The site on this lipocalin from Sulfitobacter sp. JL08 poses two chemical problems at once. Its helical part presents aromatic and aliphatic side chains among acidic ones, while a neighboring loop offers backbone groups that need polar partners if they are buried. An 88-residue minibinder must accommodate both.

Target sequence: MTVMRYAAVSALVLGLTGCAPAPDLAGFRDVSAPIAATTRFEPQRLDGTWWVRAEFAQTPTAARQVRYVWNGDGSFDIGPLDGALVRHDVSEGARWAASGGAPEIWLLWVDTGYRTAALGTPDGSFGMILDRGAAGGIDRIAAARDIFDWFGYDLTRLRETQR

Starting binder: MSEEERVAKRYKRLLEYMGHDDIFEAALERYPKRGPSSADALTEEEFEELEEIIKESLPGFSFGDESSQRKYLEKMKELILALLELQQ

Co-folded model of the target and the binder:
């Protein structure tokens, strides 16, 4: 039996940012990093209105509400609170997409109470934190940030939305 | 608190958010505190066992492809090993 040695794992991680090639970032995430949609998915519990509390963007963005309508048939109607809703079909697991070539949206994480959610995409072109309230939930917002970091998003590009 | 302690605390909370906290507790029980010494490295058998434990937590996640799933598995292994080192 060959003994495998992992004693230097922490030192290797620390060395990557100084002299290693830069991560392959596309949009807002390192696409070479893994990404997964969460196992916690009860789509009826995403129904209702949400505040966009933060999102990955080039420039600051405005606080706004979005509406999710679960249709009970494997689809959501999603859109601005006071705007047109667009049908998104759920594919495999916690992933859904509108027709017409829009990026598929992945539920990366949701807290057990369905009060805060982290949404993203594999190509890193999209990422946002939704919360039921316009304010508060600081520990859940911090959790969502840690989830994005785990999946290779560049947190320096995450913008808290302005009210 | 030291920077190592802050990193360990953050990673433990991340495992909880992802639903993987039972994996770290199982690893900690089976592979008691490991120092930074190479003499405390997991054996090949222990490494294979850890990998199987992590694999049992992956069903239900949607990775999009096998490459992403393999990378997630490797990232989990690295995280667990780093946490085991930090628990000295």
């Amino acid at each position: 039996m060959t003994v495998m040695r992992y004693a230097a794992v922490s030192a290797l991680v620390l060395g990557l940012t100084g002299c290693a090639p830069a991560p392959d970032l596309a949009g807002f995430r390192d696409v070479s990093a893994p990404i997964a949609a969460t196992t916690r998915f009860e789509p009826q519990r995403l129904d209702g209105t949400w505040w966009v509390r933060a999102e990955f963007a080039q420039t600051p963005t405005a606080a706004r509400q979005v509406r999710y309508v679960w249709n009970g048939d494997g689809s959501f109607d999603i859109g601005p609170l006071d705007g047109a809703l667009v049908r998104h079909d759920v594919s495999e697991g916690a992933r859904w997409a509108a027709s017409g070539g829009a990026p598929e949206i992945w539920l990366l994480w949701v807290d057990t109470g369905y009060r805060t959610a982290a949404l993203g995409t594999p190509d890193g072109s999209f990422g946002m934190i939704l919360d039921r309230g316009a304010a508060g939930g600081i520990d859940r917002i911090a959790a969502a940030r840690d989830i994005f970091d785990w999946f290779g998003y560049d947190l320096t590009r995450l913008r808290e939305t302005q009210r | 608190m030291s920077e190592e302690e802050r990193v360990a605390k953050r990673y433990k909370r991340l495992l909880e958010y992802m639903g993987h906290d039972d994996i770290f507790e199982a690893a900690l029980e089976r592979y008691p505190k490991r120092g930074p010494s190479s003499a405390d490295a997991l054996t090949e058998e222990e490494f294979e066992e850890l990998e199987e434990i992590i694999k049992e937590s992956l069903p239900g996640f949607s990775f999009g492809d096998e490459s992403s799933q393999r990378k997630y598995l490797e990232k989990m292994k690295e995280l667990i090993l780093a946490l085991l080192e930090l628990q000295q």

Every structure and binding outcome here is computed, not measured. Each step mutates the baseline, the best design so far.

## Step 1: Y17->L

Binder Y17, in helix 1, rests against target A143 and forms a backbone hydrogen bond with target W109. Swap in leucine and the design is predicted to bind more strongly, becoming the baseline. The binder repositions, keeping that bond while L17 meets target W109, A143 and I147. A compact nonpolar side chain probably suits this hydrophobic patch.

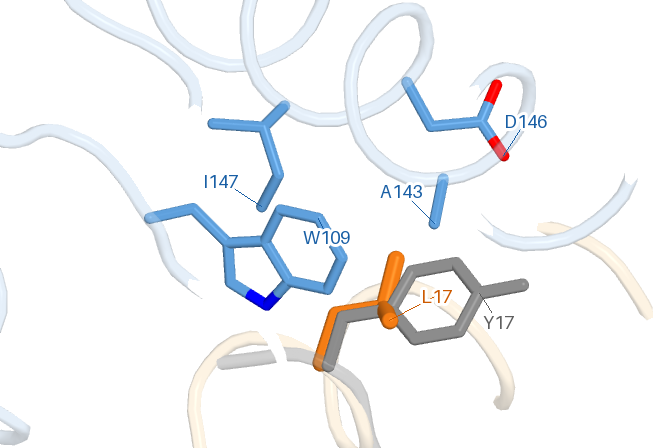
Y17->L beside target W109, A143 and I147, with the old side chain gray, the new one orange and target residues blue. The close-ups each come from a single predicted structure, whose polar contacts are dashed; the description keeps to bonds found in a majority of the models.

## Step 2: M76->H

Binder M76, in helix 4, lies against target W150. As a result of M76->H, much predicted affinity is lost, and the mutation is dropped. No reliable binding arrangement emerges, so the cause is uncertain, though a polar ring may be poorly tolerated here.

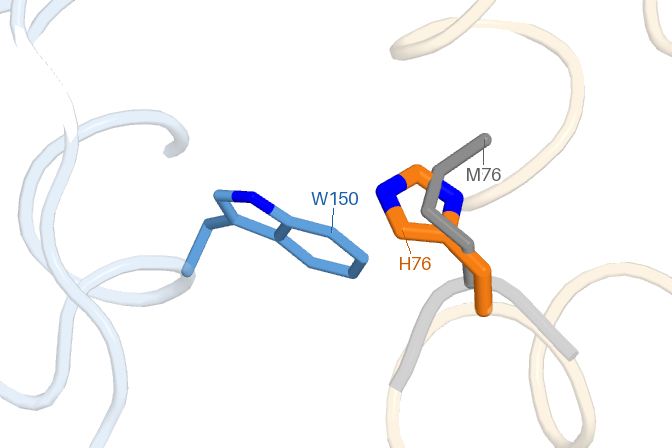
M76->H near target W150, with the variant overlaid on the earlier design's pose.

## Step 3: S68->F

Binder S68, in helix 4, hydrogen-bonds to the backbone of target I35. There is reason to expect that S68->F weakens binding, so serine stays. F68 touches target P34, I35 and P122, but this nonpolar contact apparently fails to repay the added bulk and the lost bond.

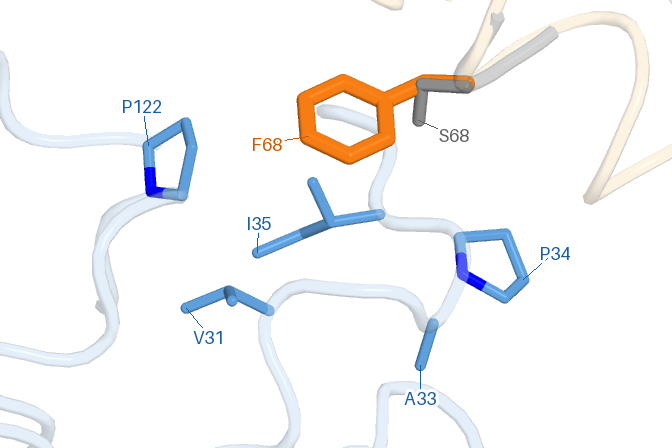
S68->F near target P34, I35 and P122, with the old binder overlaid on the new pose.

## Step 4: P59->N and Y72->M

Binder P59, ending helix 3, grazes target T39, while binder Y72, in helix 4, contacts target P34, W150 and F151. The pair's predicted effect on binding is about neutral, and neither is kept. N59 makes a backbone hydrogen bond with T39 and M72 retains tyrosine's partners, but binder M18 and F61 lose some packing. Gains and losses may cancel.

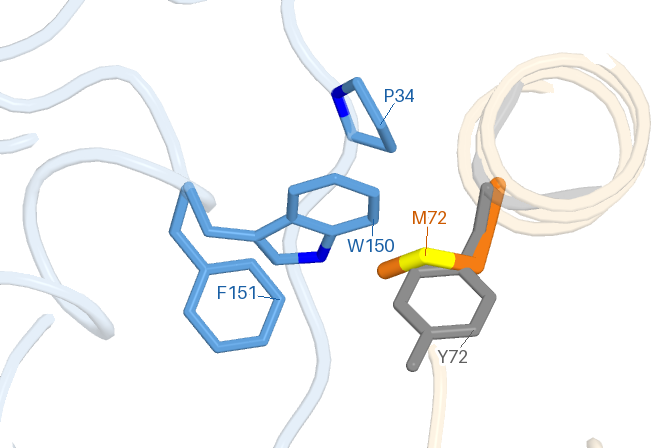
Y72->M among target P34, W150 and F151.

## Step 5: F61->Y and S62->R

In the binder's loop, F61 covers target A36, T38 and T39, while S62 pairs backbones with target A37 and hydrogen-bonds to target R95. Swap in both mutations and modelled binding is weaker, so the baseline stands. The binder shifts, Y61 trades T39 for A37, and R62 keeps the backbone pairing. Positive charge near R95 may be costly, though neither mutation is isolated.

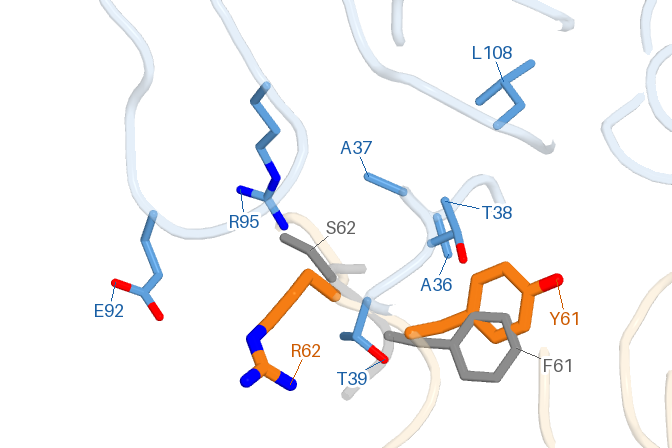
F61->Y and S62->R near target A36 to T39 and R95, with the old binder overlaid on the new pose.

## Step 6: M18->L

Binder M18, in helix 1, touches target I147 and F151. With M18->L, predicted affinity is gained, and leucine joins the baseline. L18 contacts I147 and target W150. Being branched and less flexible, it may fit this surface at a smaller cost in ordering.

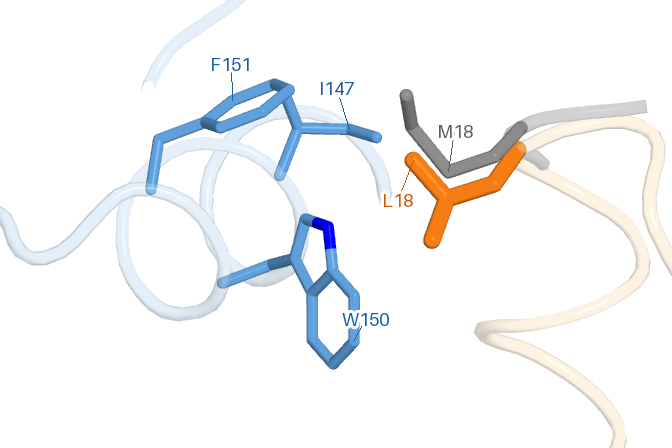
M18->L beside target I147, W150 and F151.

## Step 7: L18->Y

Binder L18 sits against target I147 and W150. L18->Y is expected to make binding far weaker and is discarded. Y18 reaches target W109, I147 and F151 and hydrogen-bonds to target L108's backbone, but in helix 4 binder Y72 loses packing and K75 loses its hydrogen bond to W150. The larger ring probably disturbs that helix's fit.

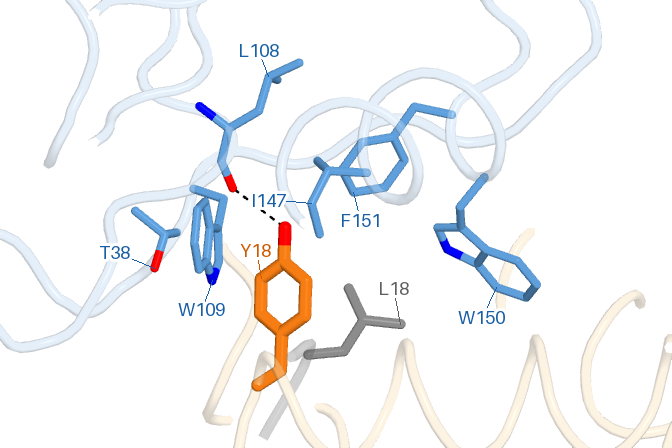
L18->Y among target L108, W109, I147, W150 and F151.

## Step 8: R13->I and S62->L

Binder R13, in helix 1, only brushes target D139 and A143, while binder S62 bonds to target A37 and R95. The computed effect is unfavorable for binding, and both mutations are dropped. I13 has no lasting contact, and L62 keeps the A37 pairing and touches target T39 but loses the R95 bond. Serine's hydroxyl may be missed, although removing arginine near acidic D139 could also matter.

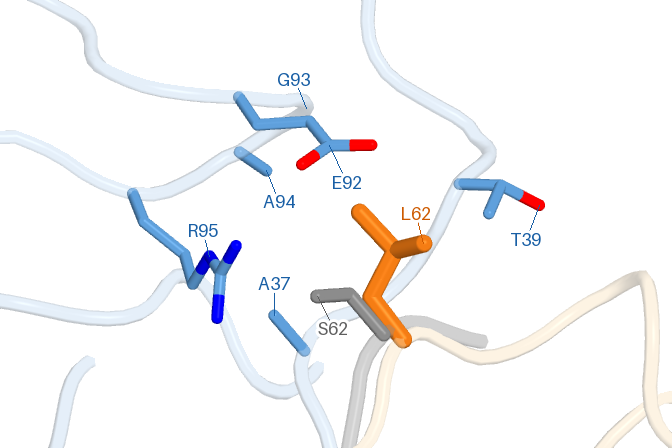
S62->L near target A37, T39, E92 and R95.

## Step 9: L17->F

Binder L17 lies against target W109 and A143. Swap in phenylalanine and the design is predicted to bind much like the baseline, which keeps leucine. F17 has the same partners, with a backbone hydrogen bond to W109. A ring evidently fits, suggesting that tyrosine's drawback was its hydroxyl.

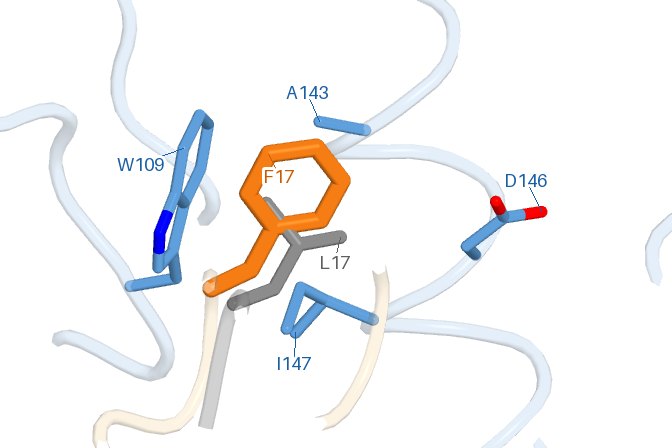
L17->F beside target W109 and A143.

## Step 10: F47->E and M76->L

Binder F47, in helix 3, has no persistent target contact in this baseline, and binder M76 touches target W150. As a result of the pair, predicted affinity rises, and both are kept. E47 remains off the interface and L76 only skims W150. Contacts do not explain the gain, and neither mutation can be credited alone.

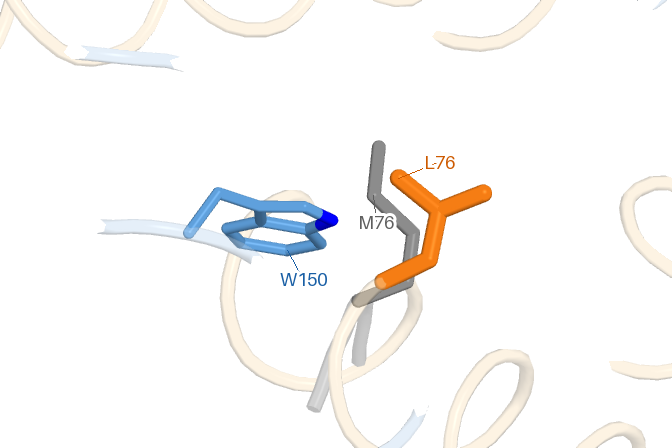
M76->L beside target W150.

## Step 11: F63->I

Binder F63, in the loop, rests on target A36. There is reason to expect far weaker binding from F63->I, so phenylalanine stays. I63 merely grazes target I35, A36 and W106, and binder S68 and K75 lose their hydrogen bonds to the target backbone. The ring probably helps seat both the loop and helix 4.

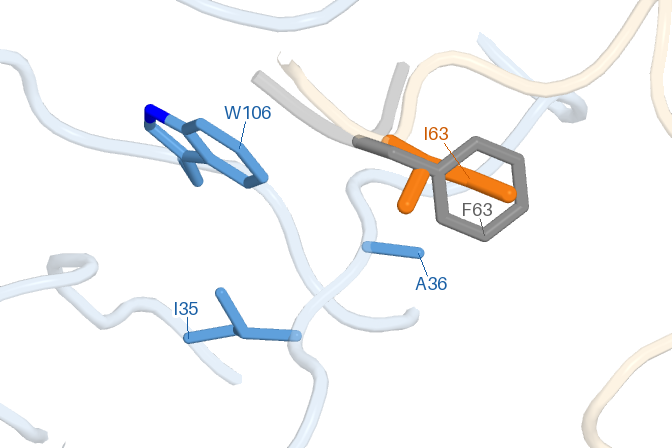
F63->I near target I35, A36 and W106.

## Step 12: F61->N and G64->V

Binder F61 covers target A36, T38 and T39, while binder G64, also in the loop, lightly touches target R95 and W106. The predicted effect is unfavorable, leaving the baseline unchanged. N61 touches T39 and hydrogen-bonds to target A37's backbone, V64 meets target W106 and P122, and binder S68 loses its bond. Reduced nonpolar cover at position 61 is a plausible cause.

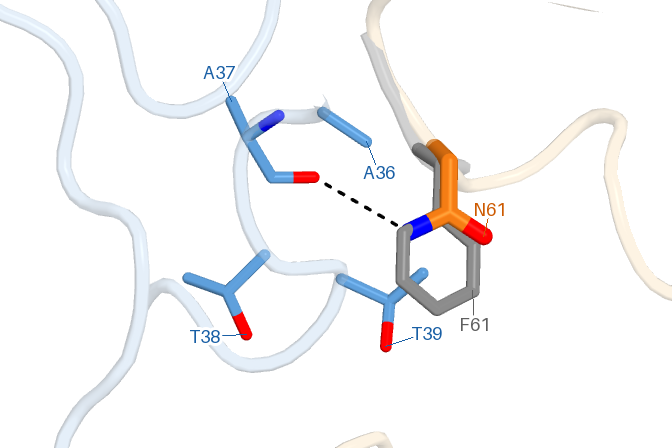
F61->N beside target A36, A37, T38 and T39.

## Step 13: I53->M and G64->V

Binder I53, in helix 3, makes no regular target contact, and binder G64 skims target R95 and W106. Swap in both and the design is a stronger predicted binder, becoming the baseline. M53 stays off the interface and V64's contacts remain faint. However, binder P59 and G60 gain backbone hydrogen bonds with target T39, while binder F61 loses some packing and S68 its bond. Either mutation, or both, may reshape the loop.

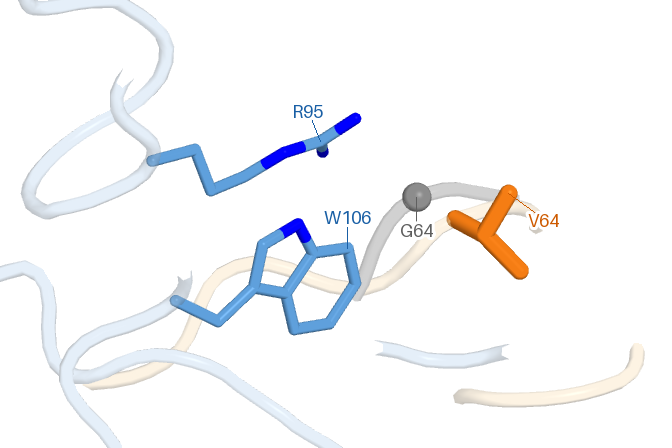
G64->V near target R95 and W106.

## Step 14: E78->A and L81->I

Binder E78 and L81, in helix 4, have no lasting target partners. With these mutations, predicted affinity is essentially neither gained nor lost, and neither is kept. The replacements also stay clear of the target, which probably explains the indifference.

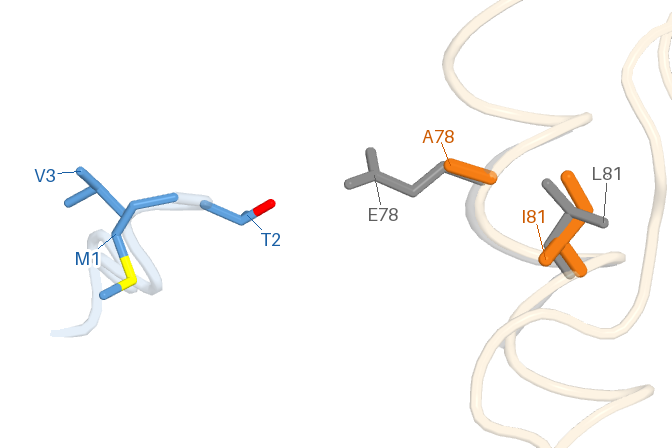
E78->A and L81->I, shown with target M1, T2 and V3.

## Step 15: F63->I and K77->A

Binder F63 contacts target A36 and has a backbone hydrogen bond with target R95, while binder K77, in helix 4, is off the interface. The pair is expected to weaken binding greatly and is dropped. The binder moves, I63 leaves A36 for R95, and the bonds from binder P59 and G60 to target T39 vanish. A77 gains no partner, and step 11 implicates the missing ring.

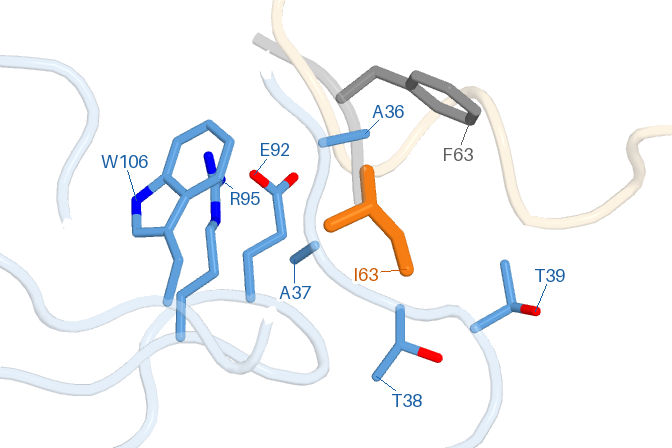
F63->I near target A36, T39 and R95.

## Step 16: F63->I and S68->D

Binder F63 engages target A36 and R95, while binder S68 now only brushes target P34 and I35. The modelled effect is strongly unfavorable, so the baseline stands. The binder shifts, with I63 against target A37 and D68 hardly touching I35. Binder R10 gains a salt bridge to target D146, but backbone bonds to target W109 and T39 are lost. Losing the ring may again suffice, leaving aspartate's share unknown.

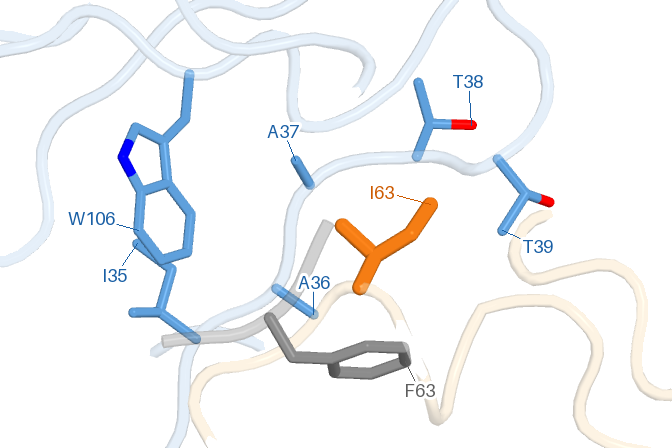
F63->I near target I35, A36, A37 and T39.

## What the target wants

The best design comes from step 13 and carries Y17->L, M18->L, F47->E, I53->M, G64->V and M76->L. Its modelled interface is confident, and its predicted binding is far better than the starting design's.

Final binder: MSEEERVAKRYKRLLELLGHDDIFEAALERYPKRGPSSADALTEEEEEELEEMIKESLPGFSFVDESSQRKYLEKLKELILALLELQQ

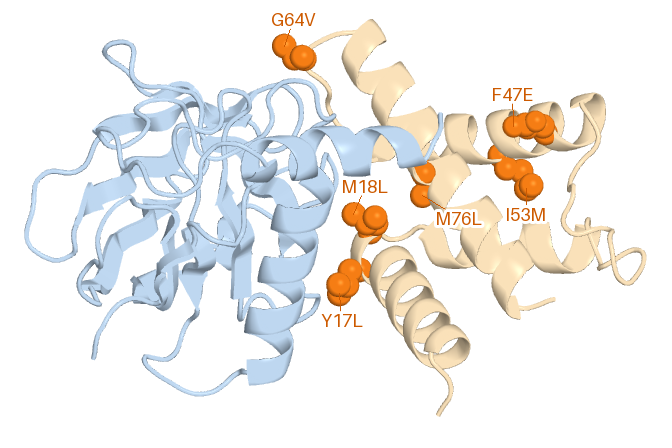
The final complex, with the target pale blue, the binder pale orange and side chains that differ from the start as orange spheres.

On the target's hydrophobic face, the predictions favor leucine or phenylalanine at binder position 17, against target W109 and A143, and leucine at 18, against target I147 and W150. Binder L14, Y72, K75 and L79 also surround W150, while binder R10 pairs with target D149 and binder K71 bonds to target S32's backbone. These supporting residues were never varied alone.

Along the target's loop, the predictions favor backbone pairing from binder G60 and S62 to target T39 and A37, and above all phenylalanine at binder 63, over target A36. Paired mutations give weaker support for phenylalanine at 61 and a small polar side chain at 62, near target R95. The predictions disfavor tyrosine at binder 18, isoleucine at 63, phenylalanine at 68 and histidine at 76, and they warn against new contacts that come at the expense of the surrounding fit.